Mutating a minibinder against a Neisseria Panacea domain protein

A phenylalanine juts from one helix of our target, a Panacea domain-containing protein from Neisseria, and two helices of a 91-residue minibinder meet around its ring. All structures and binding outcomes here are computed, not measured in a lab.

Target sequence: MPSSIYTLADTILDIQSTALSNLQLQKLTYFCYGIALAKEMKLLNVENPFEAWPLGPVNRDLYFSLRQFQDGSIPRDYIHHLSYVYNHNTYTTEERDVIAETLKKIGHLSAFKLVDLSHLPDSPWDITFKNGAGNGDIIPDHLIRNYFSS

Starting binder: MPMTPEELAELKRRMAELTREMRRKALEALDRGEIEAESAGDLADWLFALLYGPDDAENSPSYRRAAAFFELTEEQLELMRRYRRYIRSRR

Predicted starting complex, target first:
């Protein structure tokens, strides 16, 4: 079921056995969202949830919630509380399997490697960011869907 | 006072350039063996925290170490403050 960004982040933290930073979590939520969207599975309950920032795709709500932790690991309990407050839904087994398979492939990558993946030529970020002219612009969902479908 | 479209475009451009340079410096230090792969992850997180953290983070020792590593000038620090104000104002 489409849920809040906090439900997605909480699910990622639940599956991932290692500590994650703010930047890692920003990228992992983006990649999970895009891979699922290409499978016609909408993980988030809002349209166009990501913007093109200099270090890759970012969800604004997640950014404002996590910036207090600066460069440190994100406390699971904090995110779990937010997921409960903003959305009581949980993901189905099928949705959770897509998230888990995504994390199996990229969940171990460093923040810089995740940023590199989001910056690939003709990626949704690259098209939107326009070498800086599009800094802060919304990344349209149709770019994300098309990219991860290919 | 609100920024003109021209001032905003310049702010966006300069922030993109600064971020690329800071990222390049971190990756070059990793490649030269001056830091380890685990430390490169920390530098990425430092970069993100520097660019997008709360304003009072500038007072922390961690922030000062990151700013020193990236050799940030006062002009660049002010650019970053202006950018953080911009992204907050777009709610």
């Amino acid at each position: 079921m489409p849920s809040s960004i906090y439900t997605l982040a909480d699910t990622i933290l639940d599956i991932q056995s290692t500590a994650l930073s703010n930047l890692q979590l920003q990228k992992l939520t983006y990649f999970c969202y895009g891979i699922a969207l290409a499978k016609e599975m909408k993980l988030l309950n809002v349209e166009n949830p990501f913007e093109a920032w200099p270090l890759g795709p970012v969800n604004r709500d997640l950014y404002f919630s996590l910036r207090q932790f600066q460069d440190g690991s994100i406390p699971r309990d904090y995110i779990h509380h937010l997921s409960y407050v903003y959305n009581h839904n949980t993901y189905t087994t099928e949705e959770r399997d897509v998230i888990a398979e995504t994390l199996k492939k990229i969940g171990h990558l460093s923040a810089f490697k995740l940023v590199d993946l989001s910056h690939l030529p003709d990626s949704p970020w690259d098209i939107t960011f326009k070498n800086g002219a599009g800094n802060g612009d919304i990344i349209p969902d149709h770019l994300i869907r098309n990219y991860f479908s290919s | 006072m609100p920024m003109t479209p021209e001032e905003l475009a310049e702010l966006k451009r300069r922030m993109a350039e600064l971020t690329r340079e800071m990222r390049r410096k971190a990756l070059e230090a990793l490649d030269r063996g001056e830091i380890e792969a685990e430390s490169a992850g920390d530098l990425a997180d430092w970069l993100f925290a520097l660019l997008y953290g709360p304003d009072d983070a500038e007072n922390s020792p961690s922030y000062r170490r990151a700013a020193a590593f990236f050799e940030l000038t006062e002009e660049q620090l002010e650019l970053m403050r202006r950018y953080r104000r911009y992204i907050r104002s777009r709610r």

That phenylalanine is the target's F112. Mutations are always in the binder, and each design is built on the best so far, called the working design.

The first design makes R23->Y and P54->S. R23 lies against target F112, salt-bridges D116 and hydrogen-bonds H119, while the binder's P54 rests on target R67. The prediction is roughly a tie, so the starting design stays. The tyrosine contacts target F112 and V115, perhaps making up for the lost salt bridge.

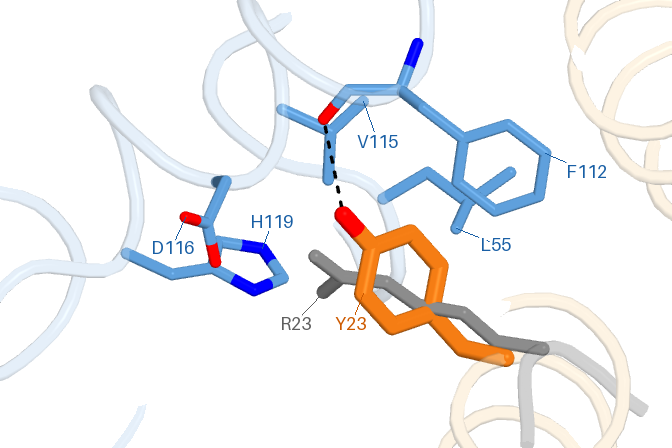
R23->Y beside target F112, V115, D116 and H119, with the old side chain gray, the new one orange and target residues blue. These views use one predicted model apiece and draw its polar contacts as dashes; the text follows the consensus of the predictions, so the two can differ.

Next come A16->S, A40->L and F48->T. A16 touches target F129, A40 grazes F112, and F48 sits against target N22, L23 and L55. Of the two designs, the working design is by far the better predicted binder. The variant has no reliable placement on the target, possibly because threonine cannot fill the ring's space.

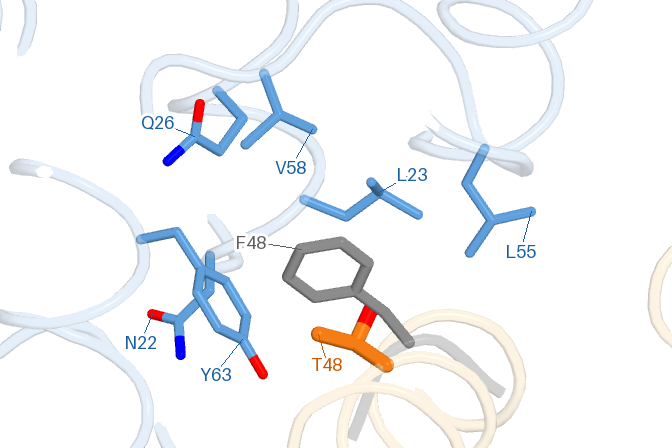
F48->T among target N22, L23, L55 and Y63.

K12->W and A57->S replace a lysine that bonds to target N135 and D137 and an alanine that skims target Q70. In sum, the pair is a large predicted setback. No convincing complex emerges, and losing the lysine's polar contacts is one possible cause.

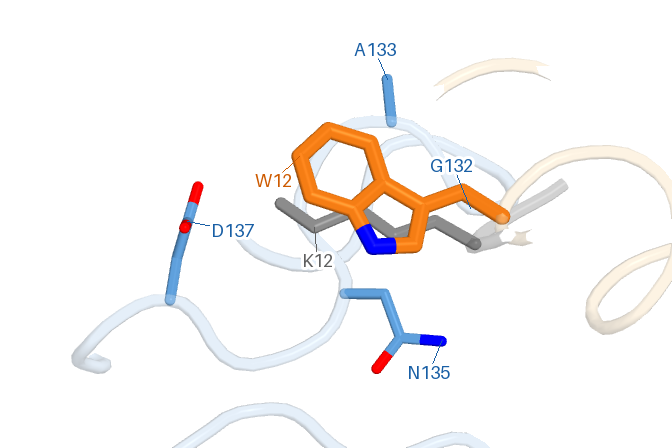
K12->W near target N135 and D137.

L43->F changes a leucine that only brushes target F112. With it, predicted binding comes out weaker. The new ring finds no lasting target contact, so the interface offers no clear explanation.

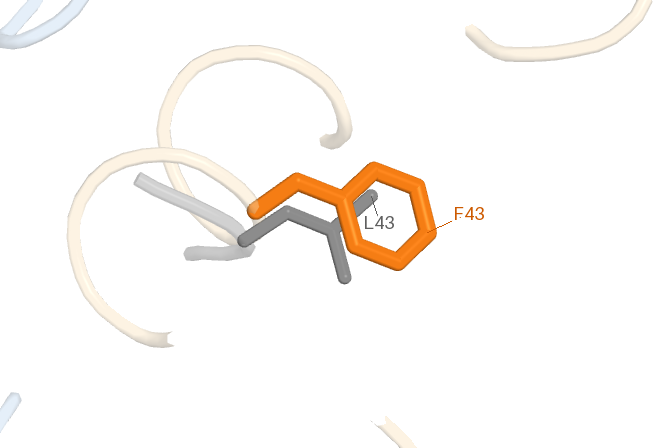
L43->F, with no target residue close enough to draw.

Y52->M replaces a tyrosine lying against target W53 and Y63. It seems to help predicted binding and joins the working design. Methionine keeps both contacts and the backbone hydrogen bond to Y63, which also gains a hydrogen bond from binder R88. A flexible side chain may fit these aromatic rings more easily.

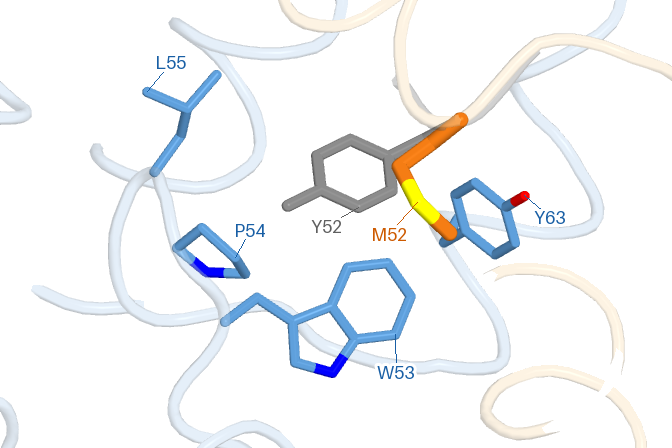
Y52->M beside target W53, L55 and Y63.

K12->E, D45->Y and R88->Q follow. K12 pairs with target D137, D45 hydrogen-bonds target S21, and R88 contacts target R60, Y63 and F64. The computed result is far worse, with no dependable pose. Glutamate might repel D137, or tyrosine might crowd S21.

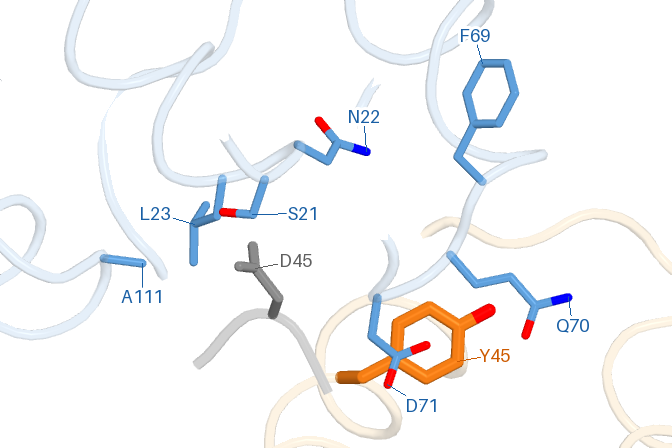
D45->Y, overlaid on the earlier design's pose, near target S21, Q70 and D71.

Another design combines A16->G, L27->R and R88->D. A16 touches target F129, L27 touches F112, and R88 sits close to the like charge of target R67. Here the variant is the better predicted binder, and all three mutations carry forward. D88 now salt-bridges R67 and R27 salt-bridges target D116, while G16 hardly reaches F129. Better charge matching is a likely reason, though no single mutation can be credited.

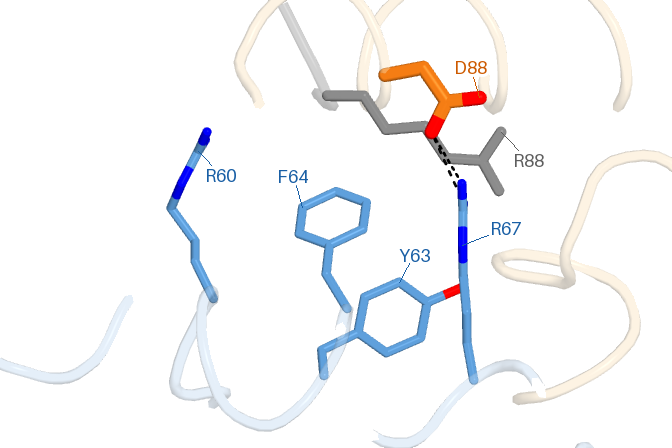
R88->D with target R60, Y63, F64 and R67.

K12->Q, P54->Q and R91->M alter a lysine bonded to target N135, a proline skimming target R67 and Q70, and an arginine on target F64. They add up to a predicted setback. The N135 and F64 contacts survive, but binder W46 loses target D71 and binder T19 loses target L55, so the cost may be indirect.

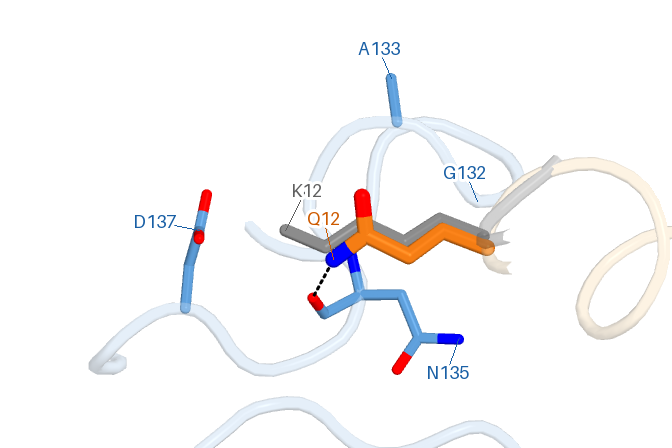
K12->Q near target G132, N135 and D137.

Now take A26->H, L47->V and F48->M. A26 grazes target F112, L47 rests on target L55, and F48 fills a target pocket that includes L23, V58 and Y63. Predicted binding comes out far weaker. The binder cannot be placed with confidence, perhaps because two neighboring hydrophobic contacts are reshaped at once.

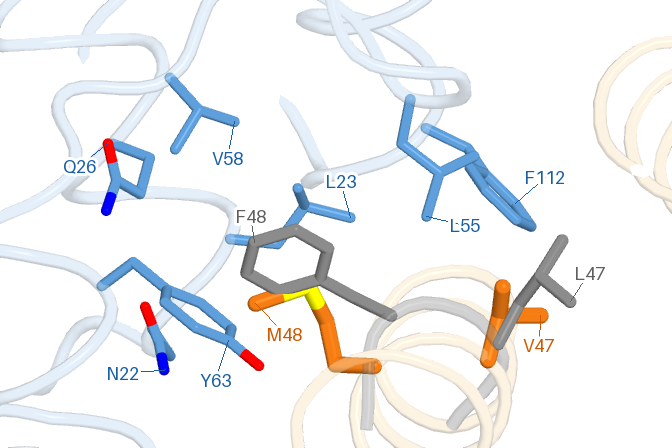
F48->M and L47->V among target L23, L55, V58 and Y63.

M15->A and L47->M change a methionine just within reach of target N135 and the leucine on target L55. The pair appears to help modelled binding, and both are kept. A15 has no steady contact and M47 only brushes L55, while binder A26 settles onto target F112. These small shifts do not clearly explain the gain.

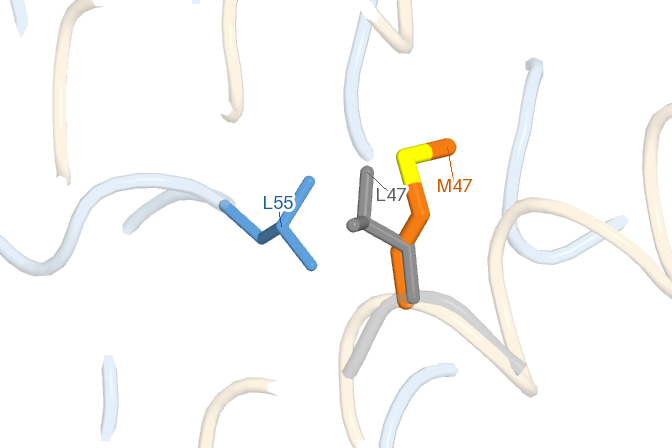
L47->M beside target L55.

A26->W and R91->W put tryptophans where the binder meets target F112 and F64, respectively. Against the working design, the prediction is far worse. Both rings find contacts, but binder T19, R23 and F48 each lose one. The added bulk may shift the binder out of its seat.

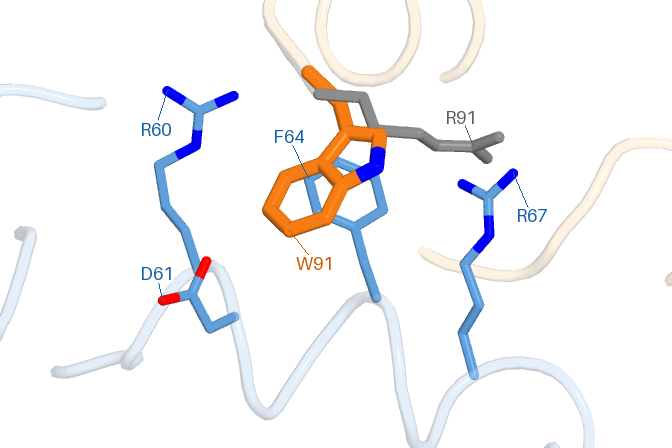
R91->W with target R60, D61, F64 and R67.

A49->P and S62->N replace an alanine on target Q70 and a serine hydrogen-bonded to target D71. Of the two designs, the working design is expected to bind better. Both new residues reach D71, but proline lacks the backbone NH that a helix uses and may distort the binder's second helix.

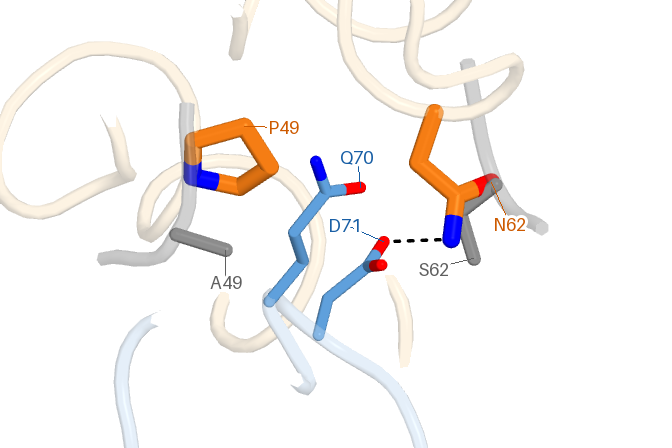
S62->N and A49->P beside target Q70 and D71.

A44->G removes a methyl group tucked against target A111 and F112. The predicted verdict is a setback. Glycine makes only glancing contacts, and binder A40 loses F112 too. Lost packing and a floppier helix could both contribute.

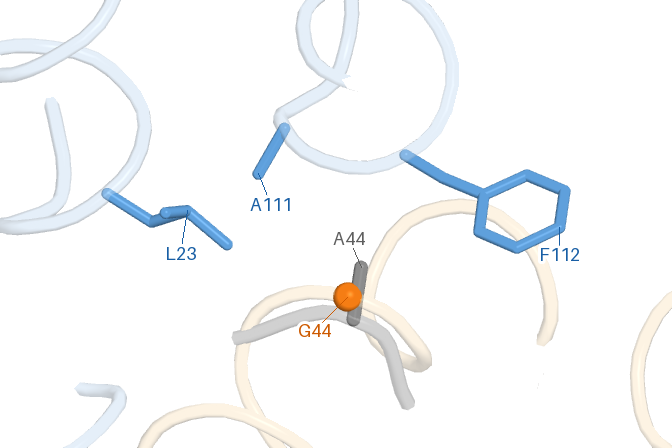
A44->G near target L23, A111 and F112.

A49->H, N59->A and R90->K come together. A49 touches target Q70, N59 skims it, and R90 salt-bridges target E51 and hydrogen-bonds G136. Predicted binding comes out about equal, so the working design stands. Histidine still meets Q70 and lysine still pairs with E51, which probably explains the tie.

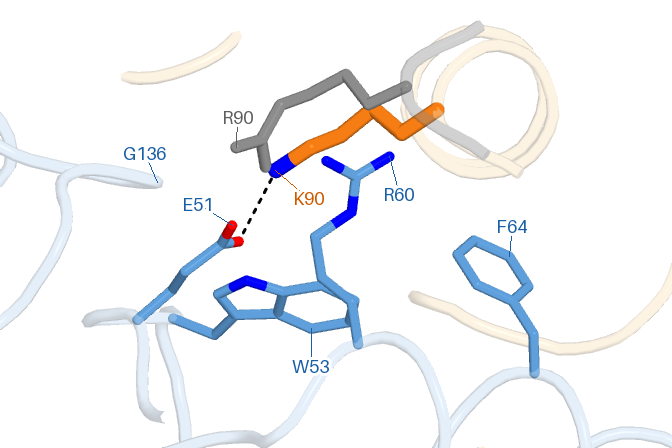
R90->K with target E51, R60, F64 and G136.

F48->V, S60->H and I87->W change the pocket phenylalanine, a serine on target Q70, and an isoleucine on target W53 and F64. The set seems to hurt predicted binding badly. No trustworthy pose results; valine may be too small for its site, or tryptophan too large.

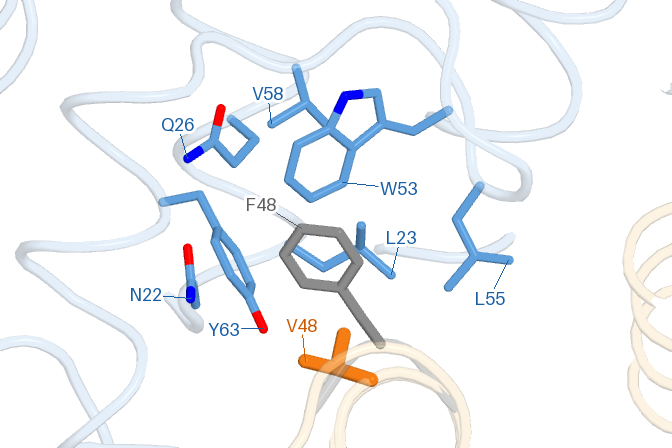
F48->V among target N22, L23, L55 and Y63.

F48->Y, A49->V and I87->L revisit that phenylalanine and isoleucine, along with the alanine on target Q70. The variant is computed to be better, and all three are kept. Y48 lies against target N22, L23, Y63 and Q70, V49 reaches target Q70 and D71, and L87 meets target W53 and Y63. These conservative changes may jointly refine the fit.

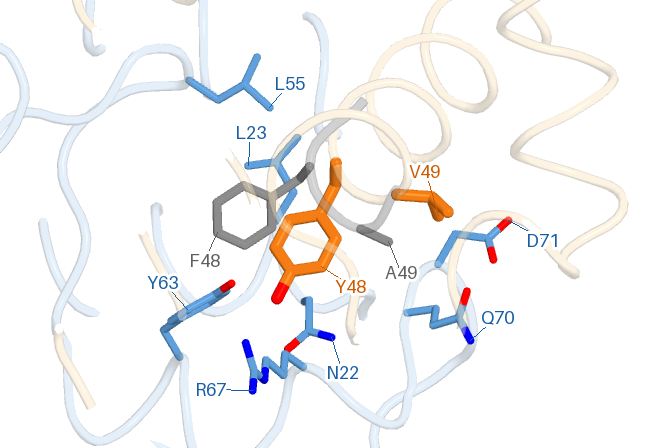
F48->Y and A49->V with target N22, L23, Y63, Q70 and D71.

That design is the best overall, with a confidently modelled interface and far better predicted binding than the start. It carries M15->A, A16->G, L27->R, L47->M, F48->Y, A49->V, Y52->M, I87->L and R88->D.

Final binder: MPMTPEELAELKRRAGELTREMRRKAREALDRGEIEAESAGDLADWMYVLLMGPDDAENSPSYRRAAAFFELTEEQLELMRRYRRYLDSRR

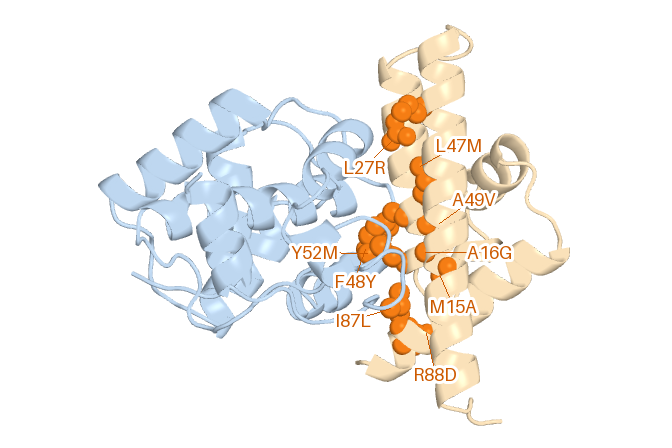
The final complex, with the target pale blue, the binder pale orange and side chains that differ from the start as orange spheres.

For this target, the predictions favor a largely hydrophobic second helix at the center of the binder's interface. That means alanine rather than glycine at 44 against target A111 and F112, and methionine over tyrosine at 52 against target W53 and Y63. Position 48 appears to want an aromatic ring: every design without one lost its pose, though each had other mutations too. Medium aliphatic side chains suit 47 and 87, over target L55 and W53.

Around that center, the predictions favor complementary charges: arginines at 23 and 27 for target D116, aspartate at 88 for target R67, and a positive side chain at 90 for target E51. The best design also keeps K12 on target N135 and D45 on target S21. The predictions argue against phenylalanine at 43 and, less certainly because these came in combinations, against proline at 49 and tryptophan at 12, 26, 87 or 91.